Engineer: This site mixes charged and polar side chains with methionine and aromatic rings, across strands and loops. A binder has to cover the greasy parts without leaving buried polar groups unpaired. The target is an NfeD-like C-terminal domain-containing protein from Cyanophyceae: MLFFSDEWDREAIVDEEIPPRRPGRAQFRGSYWMARCQQPILLKPGTLVRVIEIRNTTLIVEPVPNYDSQ

The starting minibinder has 91 residues: MSLIEQLEIVIRVVEELIRNVEGLTREDIIRAFKELLRERPGFSDFVRETVEIWIENYEEMRKATPEHLRTDLENYREFARQVLAAEKARQ

Predicted starting complex, target first:
């Protein structure tokens, strides 16, 4: 089981789009990871996301609410 | 078969895939993992589900580059190594 040290240590950037219910990829801690979002939304490449859990080798992510002002 | 032995088998398979990754496709890796599960019906639920997660992610993705495949396999190896080390520490 992995654990997080700080909140800023949980930020990732979507690398390959993450569709609803399907994996994409995100850059996290200097590497690329498969990533899934539990919300029924599509996360486009470049979106800042927060890693809420590392389940096995898959990041479970959510969008950062205040990042996208546009 | 102990969890340690199961993880050692998984790590050996992942290491072989890493050594050959330049010549492999996503489908080759899926096939290797499915073969591993078929050959090892005695894997615990944890180990079986771990490998099934790896298979499912590849089956649901549209594509992967060789660099993505190498990075994925290195992550799988590190995960399995971490679980192995934790299990050995419990002994």
């Amino acid at each position: 089981m992995l654990f997080f040290s700080d909140e800023w240590d949980r930020e990732a950037i979507v690398d390959e789009e993450i569709p609803p219910r399907r994996p994409g990829r995100a850059q996290f801690r200097g590497s690329y990871w498969m990533a899934r979002c539990q919300q029924p939304i599509l996360l486009k490449p470049g979106t800042l996301v927060r890693v809420i859990e590392i389940r096995n080798t898959t990041l479970i992510v959510e969008p950062v609410p205040n990042y996208d002002s546009q | 078969m102990s969890l340690i032995e199961q993880l050692e088998i998984v790590i050996r398979v992942v290491e072989e895939l890493i050594r050959n990754v330049e010549g492999l496709t996503r489908e080759d890796i899926i096939r290797a993992f499915k073969e591993l599960l078929r050959e090892r019906p005695g894997f615990s639920d944890f180990v079986r589900e771990t490998v099934e997660i790896w298979i499912e992610n590849y089956e649901e993705m549209r594509k992967a580059t060789p660099e993505h495949l190498r990075t994925d396999l290195e992550n799988y190896r590190e995960f399995a190594r971490q679980v192995l080390a934790a299990e050995k520490a419990r002994q």

Analyst: Every structure and outcome here comes from computer prediction, not measurement. The binder meets the target through its third and fourth helices and the loop between them. Each design adds swaps to the baseline, the best binder so far.

Engineer: What does Glu60→Arg/Arg62→Lys do to the starting binder?

Analyst: The modelled interaction gets much weaker, with no reliable placement on the target. Glu60 forms a salt bridge with target Arg36, so an arginine there probably brings repulsion, though the second swap may contribute.

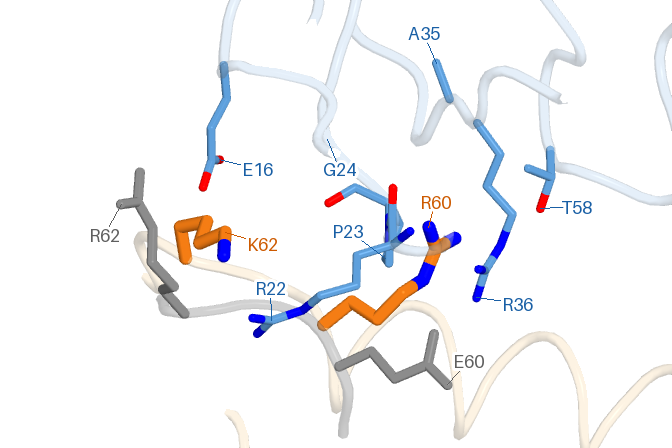
Glu60→Arg/Arg62→Lys overlaid on the baseline pose near target Arg22 and Arg36, with old side chains gray, new ones orange and target residues blue. The close-ups each come from a single predicted structure, whose polar contacts are dashed; some don't hold up in repeat predictions, and the text doesn't count them.

Engineer: And Arg62→Tyr/Gln82→Ile?

Analyst: It ranks worse, and its position is uncertain. Arg62 only grazes target Arg22 and Gln82 has no lasting partner, so the contacts don't explain the drop.

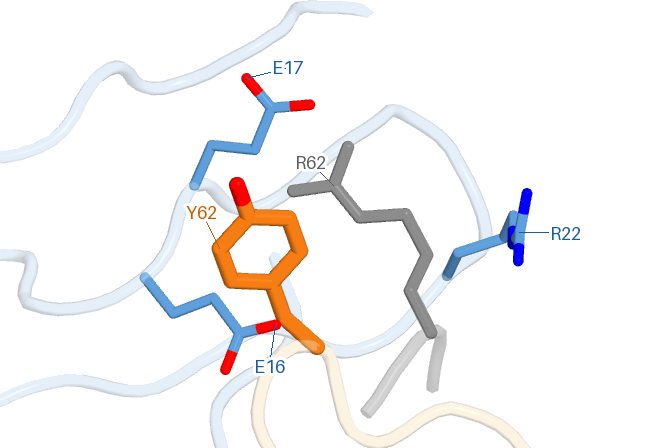
Arg62→Tyr overlaid on the baseline pose near target Glu16, Glu17 and Arg22.

Engineer: How about Glu60→Trp/His68→Leu/Tyr76→Phe?

Analyst: Predicted affinity increases, making this the baseline. Trp60 gives up the salt bridge and lies against target Arg22 and Pro23. Leu68 trades a hydrogen bond to target Arg25 for nonpolar contact with Arg25 and Tyr32, while Phe76 keeps target Thr57 and adds Met34. The binder's loop also engages, with Arg62's backbone bonding to target Glu16 and Lys63 pairing with target Asp15. Better nonpolar coverage may be the reason, but the swaps share the credit.

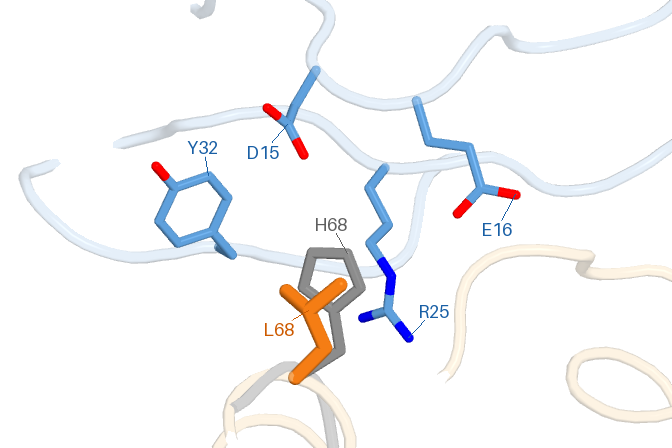
His68→Leu with target Arg25 and Tyr32.

Engineer: From there, Ile53→Val/Asn57→Lys/Leu68→Phe?

Analyst: The predicted effect is strongly negative, and no dependable complex emerges. Asn57 hydrogen-bonds to target Arg36 and Thr58, so lysine plausibly puts like charges together. The size changes at 53 and 68 could also matter.

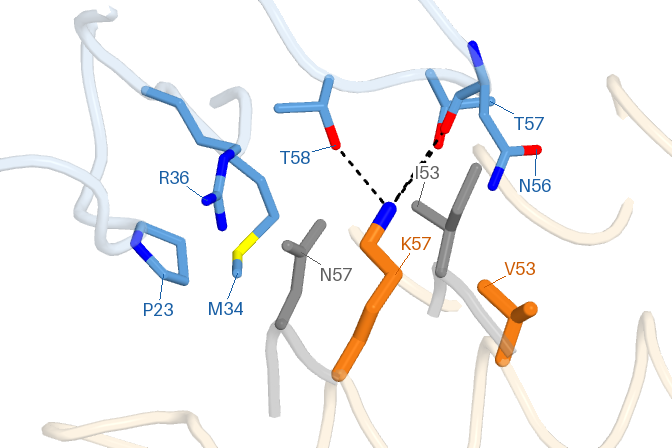
Ile53→Val/Asn57→Lys with target Arg36, Asn56 and Thr58.

Engineer: Tyr58→Leu/Leu68→Ile/Asn75→His?

Analyst: That ranks far worse, with the docking unresolved. Tyr58 rests on target Met34, and Asn75 hydrogen-bonds to the backbone of target Tyr32. Backbone partners allow little adjustment, so histidine may not fit, but no swap is isolated.

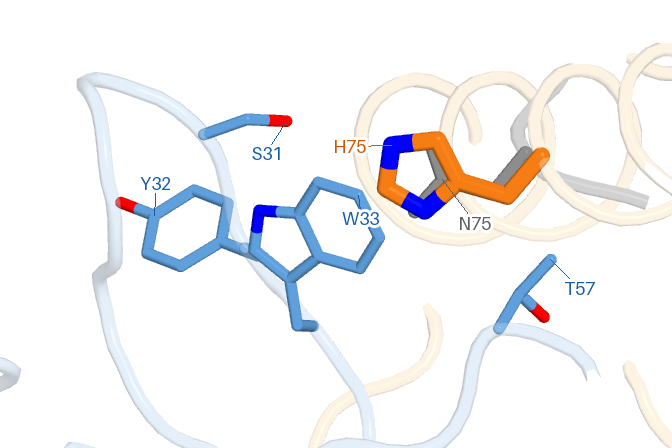
Asn75→His with target Tyr32 and Trp33.

Engineer: What about Thr50→Gln/Trp54→Thr/Met61→Gln?

Analyst: Predicted affinity decreases, and the pose is unreliable. Thr50 and Trp54 hydrogen-bond to target Asn56, while Met61 nestles among target Pro23, Gly24, Arg25 and Met34. A polar amide may suit that pocket poorly.

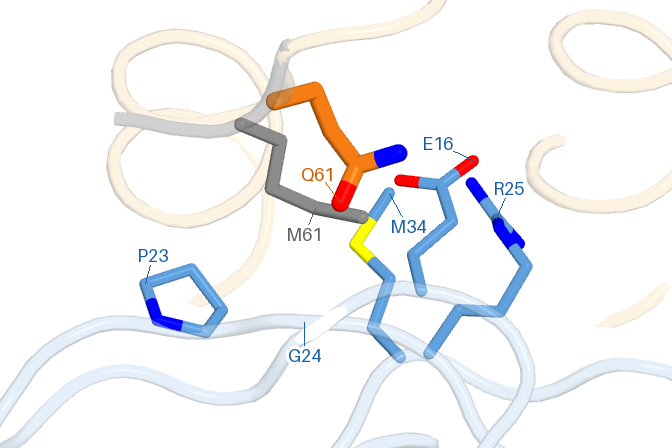
Met61→Gln with target Pro23, Gly24, Arg25 and Met34.

Engineer: Ile53→Val/Phe76→Trp?

Analyst: The modelled interaction gets weaker. Val53 only brushes target Asn56, and Trp76 leaves target Met34 and scarcely reaches Thr57. Binder residues 50 and 54 lose their bonds to Asn56, and Lys63 its backbone bond to target Arg25, suggesting a shifted fit.

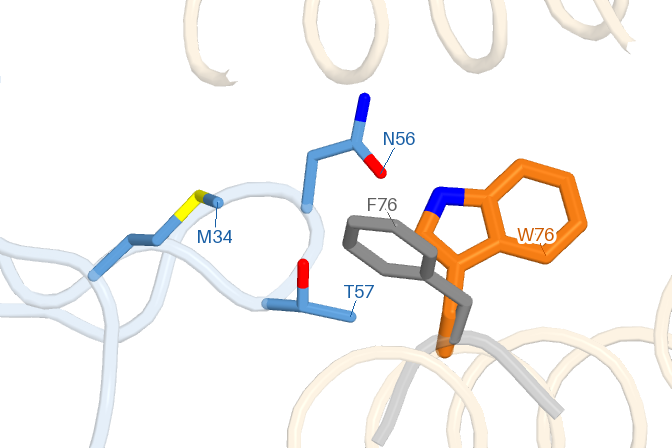
Phe76→Trp with target Met34, Asn56 and Thr57.

Engineer: In the loop, Met61→Trp/Lys63→Asn?

Analyst: The pair is predicted to be very harmful, leaving no trustworthy pose. Tryptophan may overfill the pocket that holds Met61, and neutral asparagine cannot replace Lys63's salt bridge to target Asp15.

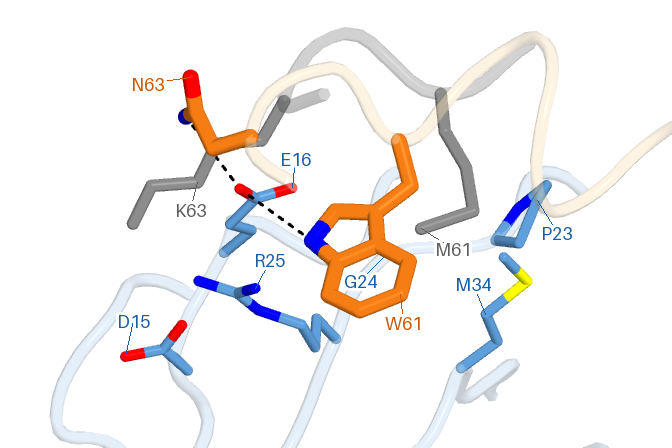
Met61→Trp/Lys63→Asn with target Asp15, Pro23, Arg25 and Met34.

Engineer: Trp60→Glu/Arg62→Lys/Leu68→Ile?

Analyst: It ranks far worse and finds no clear seat. The ring covering target Arg22 and Pro23 is gone, and the side chain against target Arg25 and Tyr32 changes shape. Arg62 bonds through its backbone, so lysine's role is unclear.

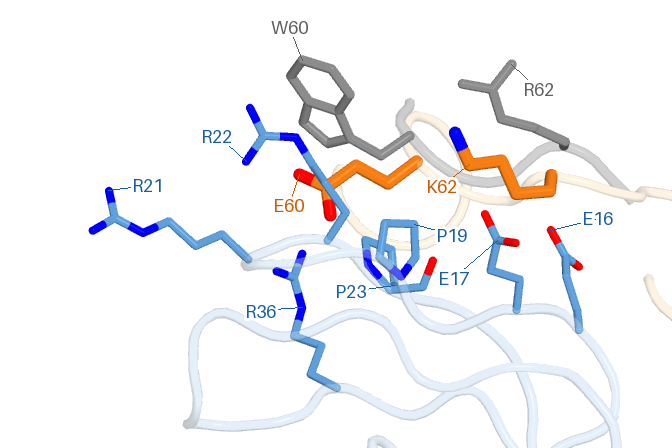
Trp60→Glu/Arg62→Lys overlaid on the baseline pose near target Glu16, Arg22 and Pro23.

Engineer: Ile53→Leu/Leu68→Glu?

Analyst: Predicted affinity decreases sharply, without a settled arrangement. Glutamate might seem a partner for target Arg25, but binder Asp72 already pairs with it, and Leu68 offers nonpolar contact. Leucine at 53 may also fit differently against target Asn56.

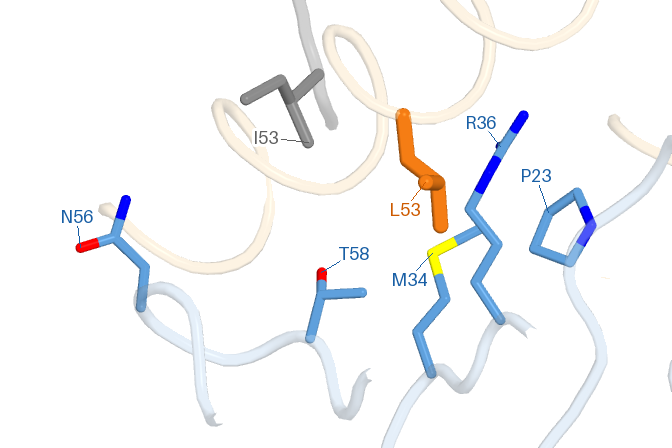
Ile53→Leu with target Asn56 and Thr58.

Engineer: Ile53→Leu/Asn75→Tyr?

Analyst: The predicted effect is strongly negative, with placement again uncertain. A bulky ring probably cannot reproduce Asn75's bond to the backbone of target Tyr32. Leu53 appears in the previous design too, so it remains a suspect.

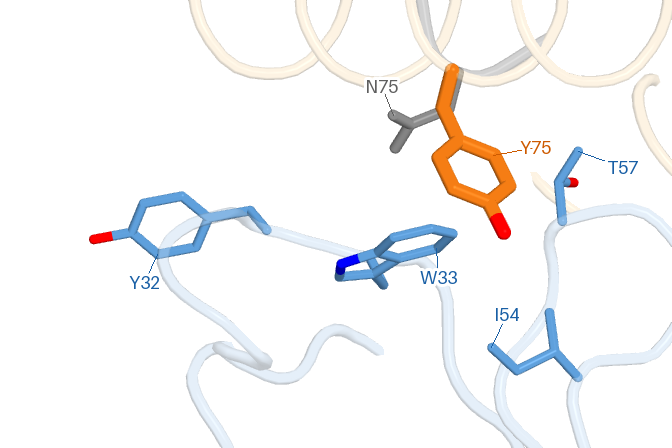
Asn75→Tyr overlaid on the baseline pose near target Tyr32 and Trp33.

Engineer: Trp54→Phe/Thr71→Ala?

Analyst: This ranks better and becomes the baseline. Position 54 gives up its hydrogen bond to target Asn56 and settles against Met34, which binder Phe76 now leaves. Position 71 skims target Ser31 and Tyr32 both before and after. An aromatic ring suits methionine, a possible explanation, though alanine's preference for helices could help too.

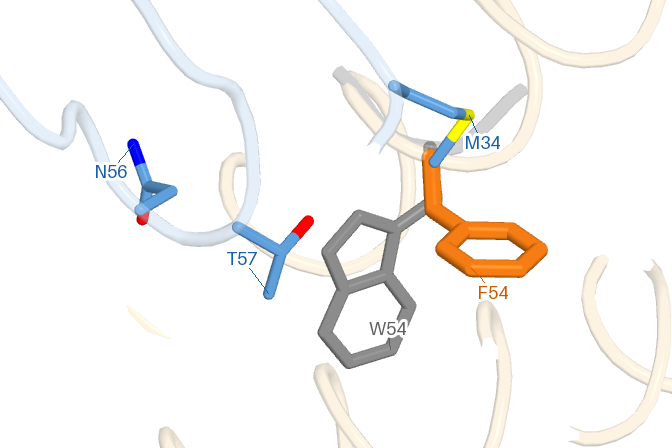
Trp54→Phe with target Met34, Asn56 and Thr57.

Engineer: On that baseline, Trp60→Glu/Leu68→Ile?

Analyst: The modelled interaction gets much weaker. Glu60 regains the salt bridge to target Arg36 and keeps Pro23, but loses Arg22. Ile68 touches the same residues as leucine, while binder Thr50 loses its bond to target Asn56. The restored bridge apparently cannot make up for the lost ring, isoleucine's different branching, or both.

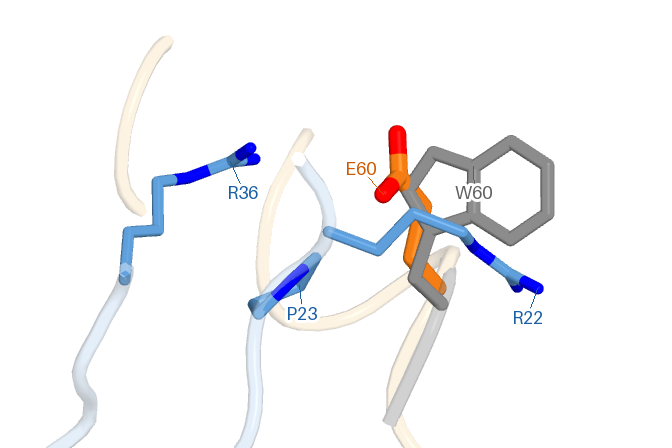
Trp60→Glu with target Arg22, Pro23 and Arg36.

Engineer: Ile53→Thr/Ala71→Pro?

Analyst: These are predicted to be harmful. Thr53 makes only glancing contact, as Ile53 does in this baseline. Pro71 presses on target Tyr32, but Thr50's bond to target Asn56 and Met61's contact with target Gly24 disappear. Proline may distort the helix.

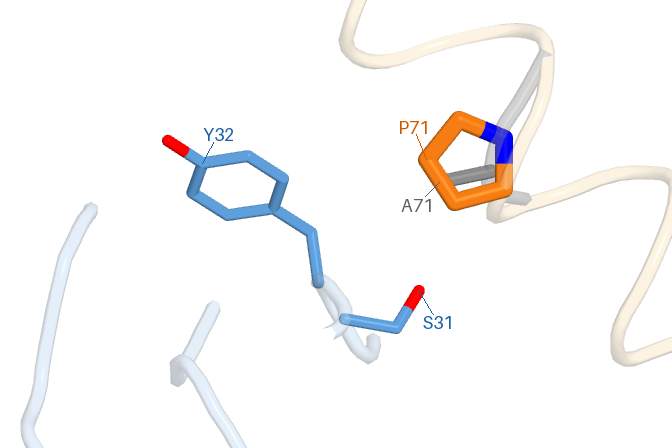
Ala71→Pro with target Ser31 and Tyr32.

Engineer: Asn75→Ser/Phe79→Leu?

Analyst: Predicted affinity decreases greatly, and the binder has no dependable position. Serine may be too short to reach the backbone of target Tyr32, and leucine offers less surface than Phe79 lays on target Asn56 and Thr57.

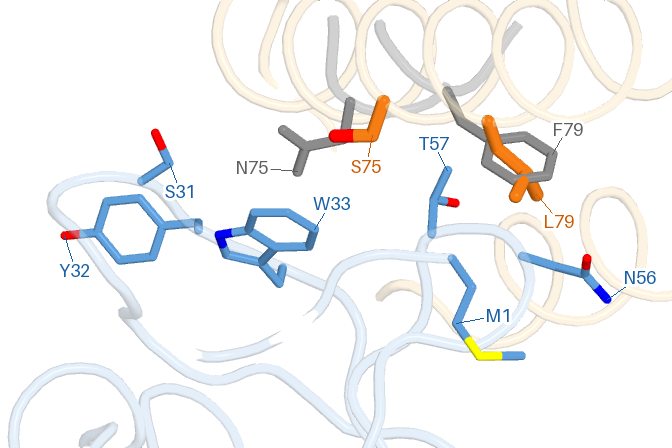
Asn75→Ser/Phe79→Leu with target Tyr32, Trp33, Asn56 and Thr57.

Engineer: Glu67→Asp/Asp72→Gln?

Analyst: It ranks far worse, with no credible docking. Glu67 hardly meets target Tyr32, so the likelier cause is removing the charge that pairs Asp72 with target Arg25.

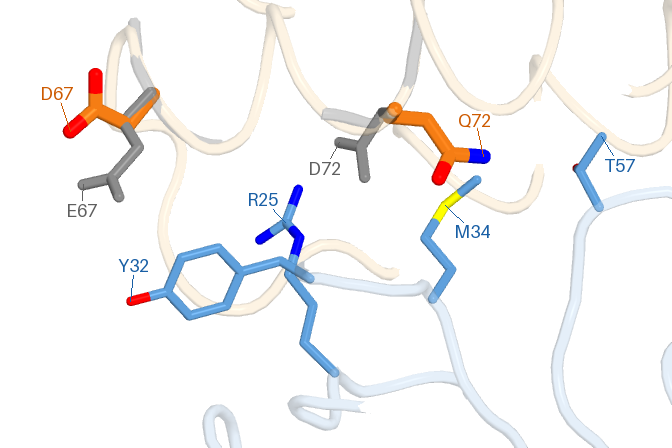
Glu67→Asp/Asp72→Gln overlaid on the baseline pose near target Arg25 and Tyr32.

Engineer: Thr50→Asn/Asn57→Glu?

Analyst: The modelled interaction gets much stronger, and both swaps join the baseline. Glu57 replaces hydrogen bonds to target Arg36 and Thr58 with a salt bridge to Arg36, still touching Met34. Asn50 keeps a hydrogen bond to target Asn56 and adds backbone bonding, while binder Ile53 closes against Asn56 again. Arg36 now has an acidic partner while Trp60 stays in place, which may explain part of the joint gain.

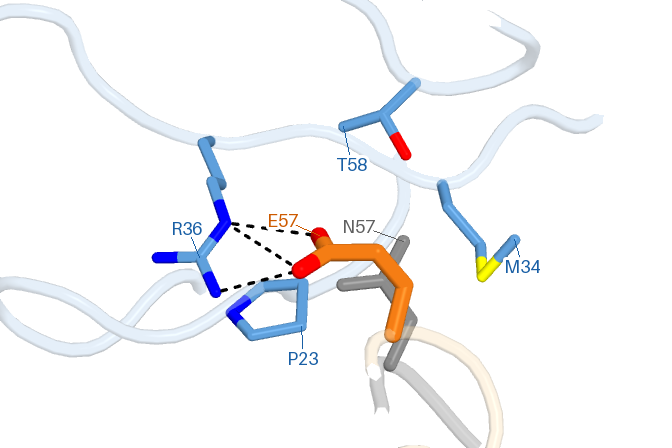
Asn57→Glu with target Met34, Arg36 and Thr58.

Engineer: Lys34→Arg/Lys63→Glu?

Analyst: The predicted effect is negative. Binder position 34 stays clear of the target either way. Glu63 loses lysine's contacts with target Asp15, Glu16 and Arg25, and Arg62's backbone bond to Glu16 goes too, although Phe76 gains contact with target Asn56. The acidic patch probably repels the loop.

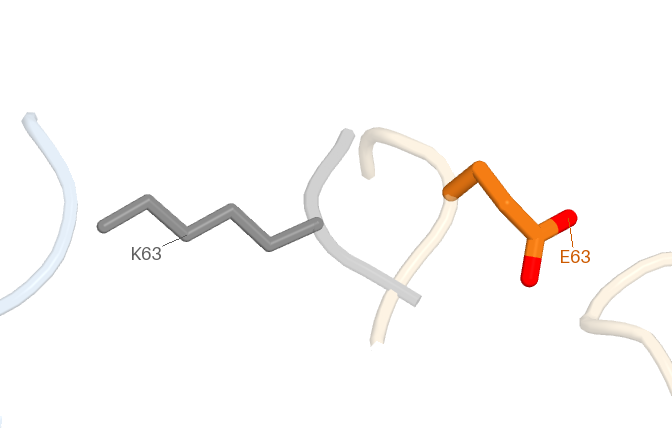
Lys63→Glu, with the earlier binder overlaid on the new pose and no target residue near enough to draw.

Engineer: Phe54→Leu/Asn75→Ser?

Analyst: Predicted affinity decreases steeply, and the pose is in doubt. Leucine removes the ring against target Met34, and serine shortens the residue that bonds to target Tyr32 and touches Trp33 and Thr57. Every design replacing Asn75 ranks far worse, though each carries other swaps.

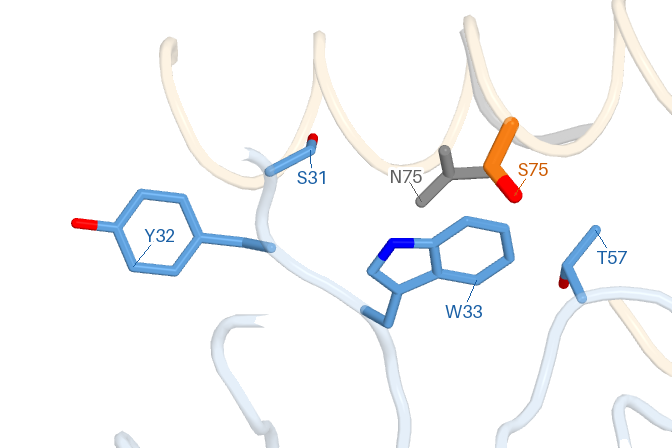
Asn75→Ser overlaid on the baseline pose near target Tyr32, Trp33 and Thr57.

Engineer: Which design comes out best overall?

Analyst: The one carrying Thr50→Asn/Trp54→Phe/Asn57→Glu/Glu60→Trp/His68→Leu/Thr71→Ala/Tyr76→Phe. It ranks far better than the start, with a confidently predicted interface: MSLIEQLEIVIRVVEELIRNVEGLTREDIIRAFKELLRERPGFSDFVRENVEIFIEEYEWMRKATPELLRADLENFREFARQVLAAEKARQ

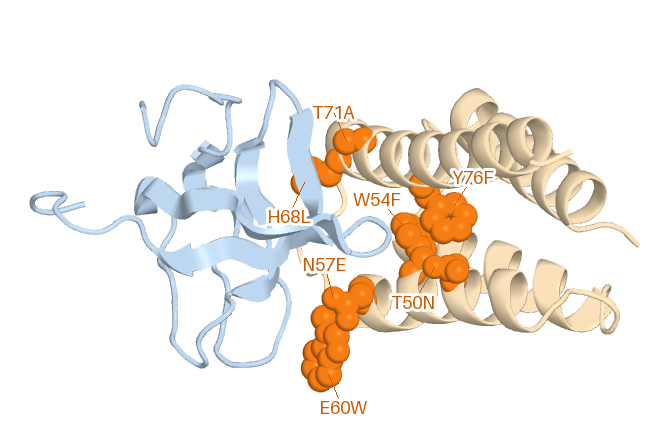
The final complex, with the target pale blue, the binder pale orange and side chains that differ from the start as orange spheres.

Engineer: So what does this target want from a binder?

Analyst: The predictions favor a nonpolar center with well-placed charges around it, though the swaps come in groups and single preferences are inferred. Binder Phe54, Tyr58 and the flexible Met61 cover target Met34. Trp60 spans target Arg22 and Pro23, Leu68 meets target Arg25 and Tyr32, and Ile53, Phe76 and Phe79 line the target's Asn56–Thr57 loop.

They favor acids at binder positions 57 and 72, facing target Arg36 and Arg25, and lysine at 63, facing target Asp15. Asparagines at 50 and 75 supply hydrogen bonds to target Asn56 and the backbone of target Tyr32.

They argue against positive charge near target Arg36, an acid at binder position 63, proline at 71 and oversized rings at 61 or 76. They also discourage replacing Asn75, or even conservative changes to Ile53 and Leu68.